The surface we want to cover is a mostly helical stretch of a WHG domain-containing protein from an unclassified Bradyrhizobium. Leucines and isoleucines lie among charged residues, and a loop bearing an aspartate leads into a further hydrophobic patch.

Here is the target: MSEPKLSVRDLLYEPTRWDQLIAADLSAEIESLLSERIDTIPEMRRFLAIKGYRELHQSLKAAADGKSGEEALRAVAFAMRAYARDRPGLSAATFRNPTVDSPEWHHEGESLGRFVLGVFAGVGLTGDAAIHALRILRALVRGFVLHEMAASFIEPLDYDESYSMAVEVYIRGLTALHTAKK

And here is our starting minibinder, 66 residues long: MSKKLKKLLKRFAISAYKKLKKQLKKSKENKEEIRRKIQIAEQVYKDIEYKDDPSDILYILDKLGV

Computed backbone of the complex, before any changes:
């Protein structure tokens, strides 16, 4: 398969690009999908999202282990990008809304969310502020990784350096906003 | 595509076909659109043997809404 190219369809239907991301991971997941008798796209999406939540949660736990405050938050932000690059299909599956028809899906998504909110609490962000911070972080990671995978950053600058700068801007912004409220 | 991947995609196509046929029997409106989707599911099932890339198949099946 040649490298991916953006088309008018891709630009207009970005959410449906998950089919290309899922296809990238399918060979690794095919045995599980067949043994679980997954018969539909929604069932596959649910199954992959549960797996993605668990793997992402474990990755974030490992990255934050032995860290606190801003150090833990930075580690989490880098681990989120790393997972999205390593398992693009499973990562994409975690960005669809969970359904209430699967207690397991709901549990895994909630468990991951509680973990990350705990990391924000470590930098003094709780309640609504932590929820906004989580939304911003998820948007930052997803937006960056999707641009990175689509090769839509035209300038020949180091993506790792740009991401590191984005995370620092994000953390400094959270710190400045938290301090200003005092 | 591997034989196992073709098996999975055929399962999705068969499931979509069956659900659409059931929807057609229950529908009071939009029968023509449902018949079109059934034809697409049938064509996708046939195309699976000749496709090398699963992403087009997944895209089409997702668009069927079942």
């Amino acid at each position: 398969m040649s490298e991916p190219k953006l088309s008018v369809r891709d630009l207009l239907y970005e959410p449906t690009r998950w089919d290309q991301l899922i296809a990238a991971d399918l060979s690794a997941e095919i045995e599980s999908l067949l043994s679980e008798r997954i018969d539909t796209i929604p069932e596959m999406r649910r199954f992959l999202a549960i797996k993605g939540y668990r793997e992402l949660h474990q990755s974030l736990k490992a990255a934050a282990d032995g860290k606190s405050g801003e150090e833990a938050l930075r580690a989490v932000a880098f681990a989120m990008r790393a997972y999205a690059r390593d398992r693009p299909g499973l990562s994409a599956a975690t960005f669809r809304n969970p359904t209430v028809d699967s207690p397991e899906w709901h549990h895994e998504g909630e468990s991951l969310g509680r973990f990350v909110l705990g990391v924000f609490a470590g930098v003094g962000l709780t309640g609504d502020a932590a929820i906004h911070a989580l939304r911003i972080l998820r948007a930052l990671v997803r937006g960056f990784v999707l641009h990175e995978m689509a090769a839509s950053f035209i300038e020949p600058l180091d993506y790792d350096e740009s991401y590191s700068m984005a995370v620092e801007v994000y953390i400094r912004g959270l710190t400045a906003l938290h301090t200003a409220k005092k | 595509m591997s034989k196992k991947l073709k098996k999975l995609l055929k399962r999705f196509a068969i499931s979509a076909y069956k659900k659409l046929k059931k929807q057609l029997k229950k529908s009071k409106e939009n029968k023509e659109e449902i018949r079109r989707k059934i034809q697409i599911a049938e064509q996708v099932y046939k195309d699976i043997e000749y496709k090398d890339d699963p992403s087009d198949i997944l895209y089409i099946l997702d668009k069927l809404g079942v």

Every structure and outcome here is computed; none is measured.

At the outset, the binder's first helix lays L8 against target I30, L33 and L34, and F12 against target I38 through I41 and M44. Its third helix brings L58 to target A23. Each mutant changes the binder and is compared with the current lead, the best design so far.

We begin with L5Y and R11L, which compute as strongly negative for binding against the starting design. Binder L5 rested on target L26, while binder R11 made a salt bridge to target D39 and a hydrogen bond to the L34 backbone. The mutant cannot be placed reliably, and we cannot separate the two changes.

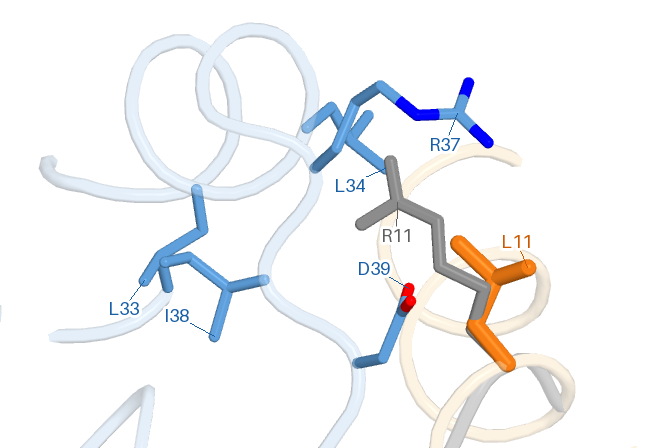
R11L laid onto the earlier pose near target L34 and D39, with the old side chain gray, the new one orange and target residues blue. Dashes in these pictures mark polar contacts in a single prediction; the text follows the consensus of the predictions, so the two can differ.

L5E with S15T is worth a look, because it is predicted to improve binding. Binder E5 keeps target L26, adds S27 and I30, and hydrogen-bonds to the S27 backbone. Binder T15 stays against target D39 and gains a hydrogen bond to its backbone. Either new bond could help, and both changes go into the current lead.

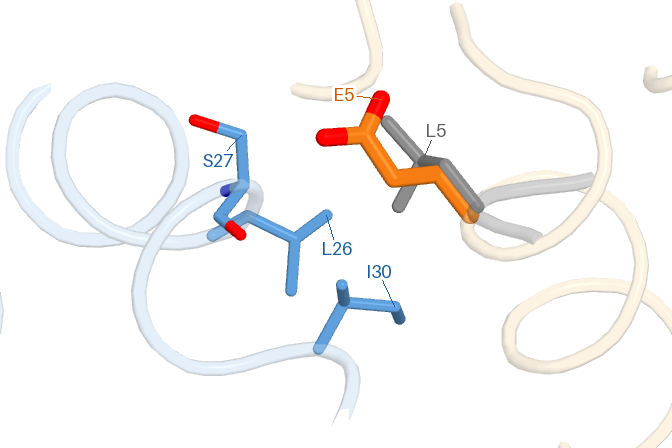
L5E beside target L26, S27 and I30.

Now D56L against this target: highly unfavorable in the prediction. Binder D56 had no consistent partner, whereas leucine reaches target P15 and A23. But the binder shifts, and its E5 loses target L26 and S27, so the new packing may cost more than it brings.

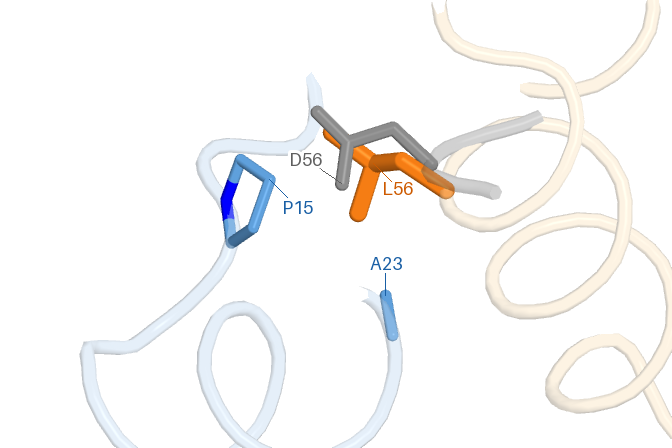
D56L near target P15 and A23, with the old binder laid onto the new pose.

With L58V, the binder is expected to bind much less tightly. In the current lead, the leucine nestles among target I22, A23 and M44; valine meets only I41. It is still hydrophobic, but probably too short to fill that space.

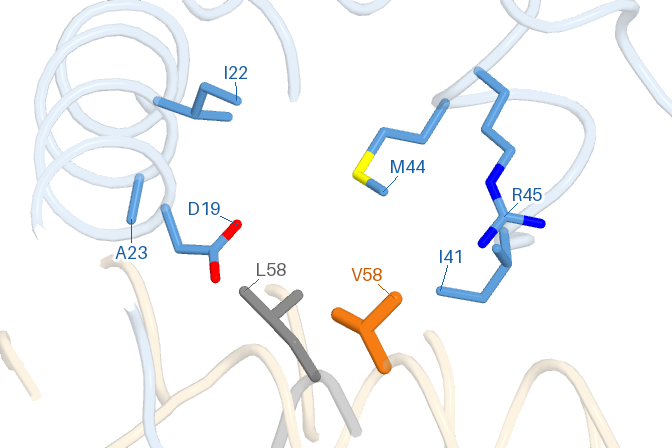
L58V among target I22, A23, I41 and M44.

If we make F12V and T15A together, the modelled binding is far weaker, and no dependable arrangement emerges. We lose both the broadly packed ring and the threonine that bonded to the backbone of target D39. Either loss could matter.

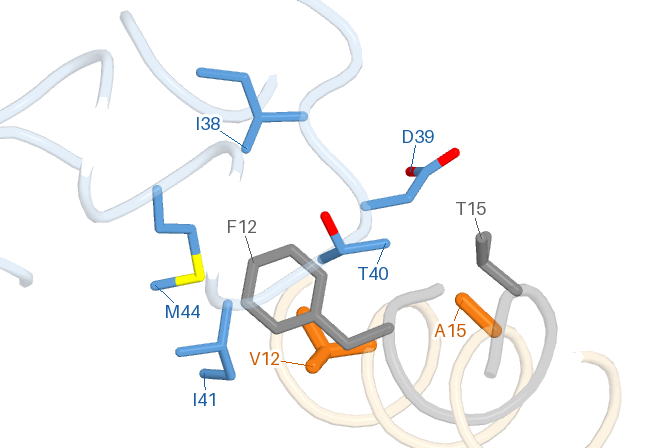
F12V and T15A beside target I38 through I41 and M44.

F12N alone, computed against the current lead, is strongly negative for binding. Again the binder's placement is uncertain, but now one position is responsible. A small polar amide presumably cannot replace a ring lying across target I38, I41 and M44.

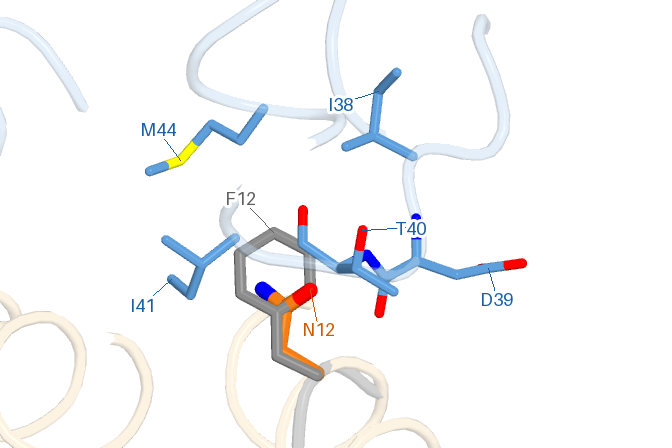
F12N laid onto the earlier pose near target I38, I41 and M44.

D62S deserves a look, because it improves predicted binding. Binder D62 touched target I41 and formed a salt bridge with R45, but also sat near the negative charge of target D19. Serine gives up those contacts and hydrogen-bonds to D19, so relief of repulsion likely outweighs the lost bridge. Elsewhere, binder D53 gains a salt bridge to target K5, and binder Y59 a hydrogen bond to target E14. We carry D62S forward.

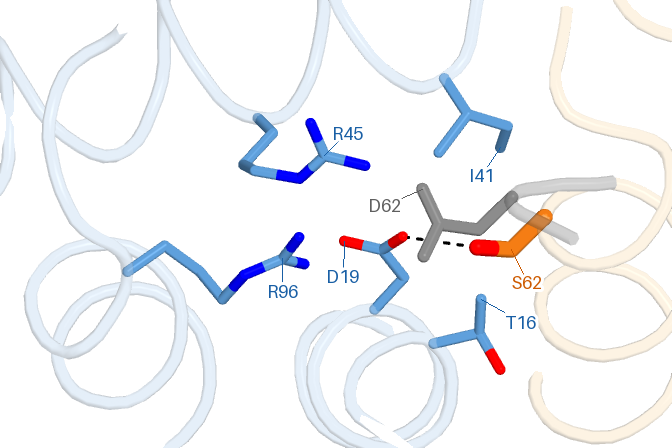
D62S with target D19, I41 and R45.

Next, K4L with K63N: essentially no predicted effect. Binder position 4 trades its salt bridge with target E31 for packing against I30, keeping L34. Position 63, which only grazed the target, now hydrogen-bonds to its T16. Gains and losses may cancel, and the current lead stands.

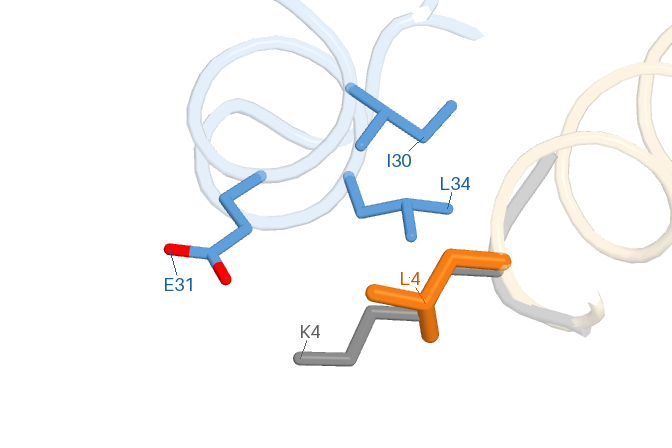
K4L beside target I30, E31 and L34.

With K4V and L58R, we expect much looser binding. Valine forfeits the bridge to target E31. Arginine keeps target A23 and M44 and adds I41, but brings a charge into hydrophobic surroundings. That is a plausible cost, though this pair does not isolate it.

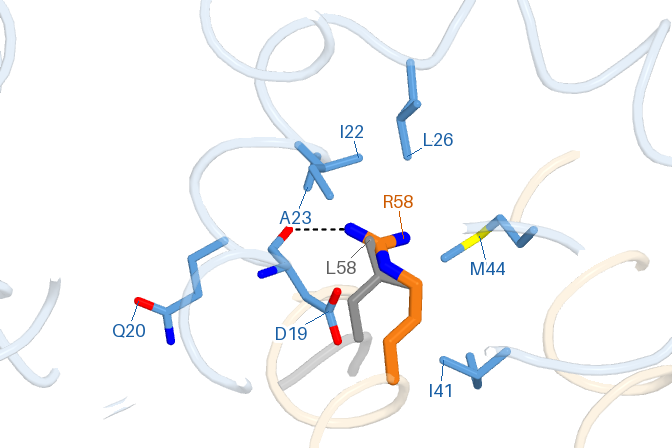
L58R among target A23, I41 and M44.

If we combine F12N with T15R, the binder is predicted to hold far less strongly. The ring and threonine's bond to target D39 are gone, and no convincing complex forms. Arginine might in principle pair with D39, but it does not rescue F12N.

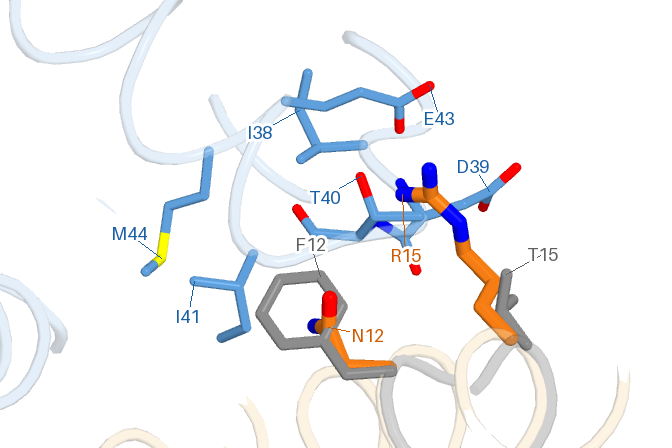
F12N and T15R laid onto the earlier pose near target D39, I41 and M44.

F12Y with L58V computes as sharply negative for binding relative to the current lead. Both original side chains touched target M44, and the mutant has no trustworthy placement. Since L58V was already costly alone, we cannot tell whether tyrosine's extra hydroxyl is tolerated.

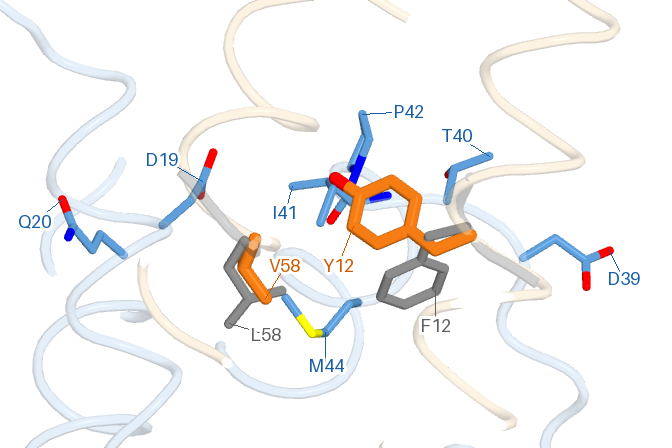
F12Y and L58V laid onto the earlier pose near target D39, I41 and M44.

D53Y is worth a look, because it greatly impairs predicted binding. This binder loop residue loses its salt bridge to target K5, and tyrosine finds no lasting partner. Binder Y59 also loses its bond to target E14, suggesting that the charge pair helps position the third helix.

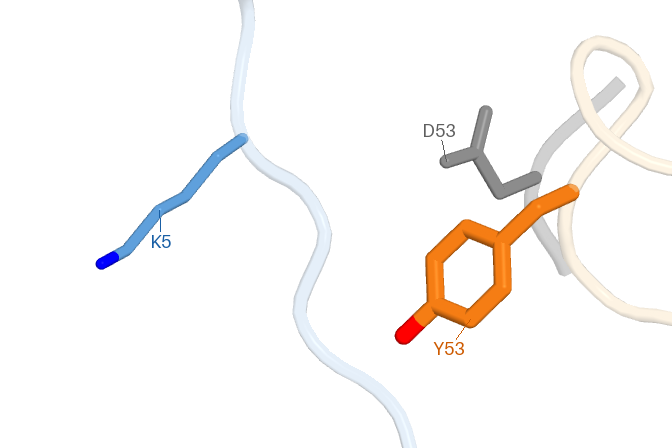
D53Y with target K5.

Then K4N with E5Y: unfavorable, as modelled. Asparagine replaces the salt bridge to target E31 with a hydrogen bond. Tyrosine still covers target L26, S27 and I30, but bonds to the backbone of A23 instead of S27. So much is preserved that the contacts offer no clear explanation.

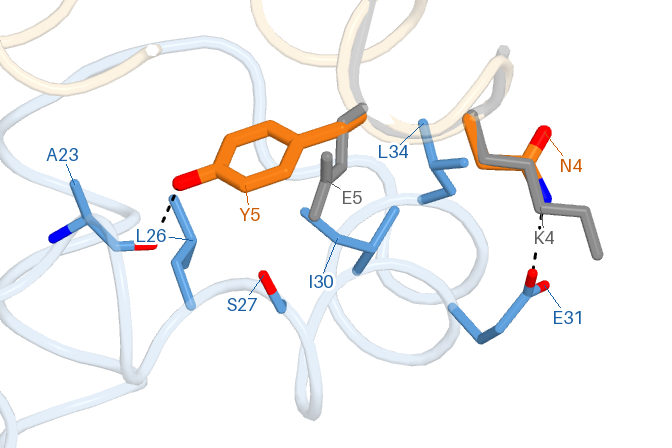
E5Y and K4N near target A23, S27, I30 and E31.

With L8I and V66E, binding is expected to be much weaker. Binder L8 fitted against target I30, L33 and L34, while binder V66 merely brushed target T40 and P42. Isoleucine's different branching might spoil the fit, or the new charge might interfere; without a reliable structure, we cannot choose.

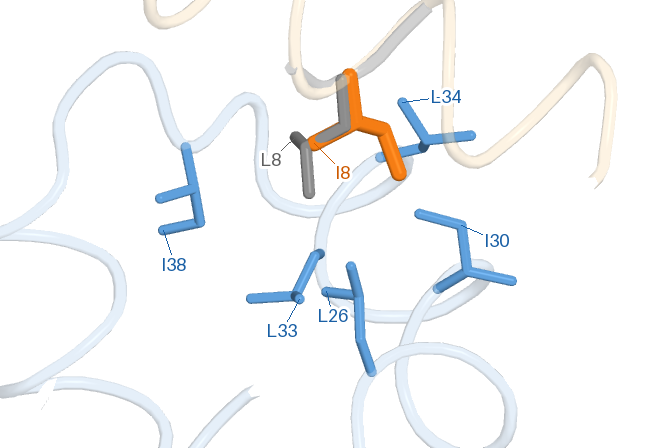
L8I laid onto the earlier pose near target I30, L33 and L34.

If we make R11K, the binder is predicted to bind about as strongly. Lysine, like arginine, forms a salt bridge with target D39 and a hydrogen bond to the I38 backbone. Either long, positive side chain seems to serve, and we keep arginine.

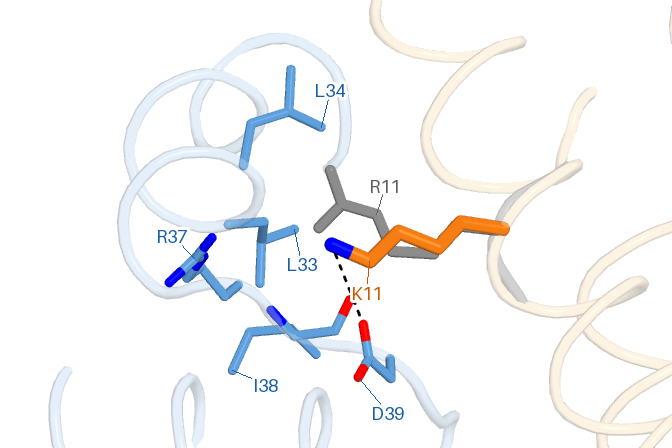
R11K beside target I38 and D39.

D53H with Y59Q, computed against the current lead, is negative for binding. Histidine touches target E3 but loses the bridge to target K5. Glutamine keeps target R17 and Q20 while moving its hydrogen bond from E14 to T16. The lost bridge echoes D53Y, though either change could contribute.

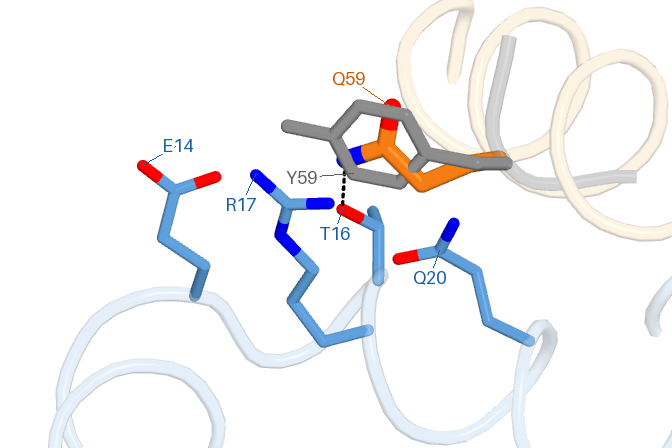
Y59Q with target E14, T16, R17 and Q20.

Our best design, then, carries L5E, S15T and D62S, and is predicted to bind far better than the start: MSKKEKKLLKRFAITAYKKLKKQLKKSKENKEEIRRKIQIAEQVYKDIEYKDDPSDILYILSKLGV

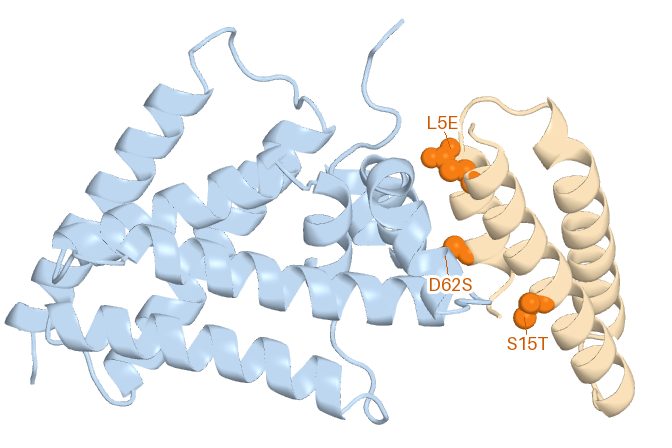
The final complex, target pale blue and binder pale orange, with the side chains from L5E, S15T and D62S as orange spheres.

So what does this target want? The predictions favor hydrophobic anchors: phenylalanine at binder position 12, leucine at 58 and, less certainly, leucine at 8. Around them, they favor a positive side chain at 11 for target D39, aspartate at 53 for target K5, and a small, neutral hydrogen-bonding residue at 62 beside target D19. Binder E5 and T15, favored as a pair, add bonds to the target's backbone. The things to avoid are a small polar residue at 12, a shorter or possibly a charged one at 58, a negative charge facing target D19, and new hydrophobic contacts, like leucine at 56, that come at the expense of the existing fit.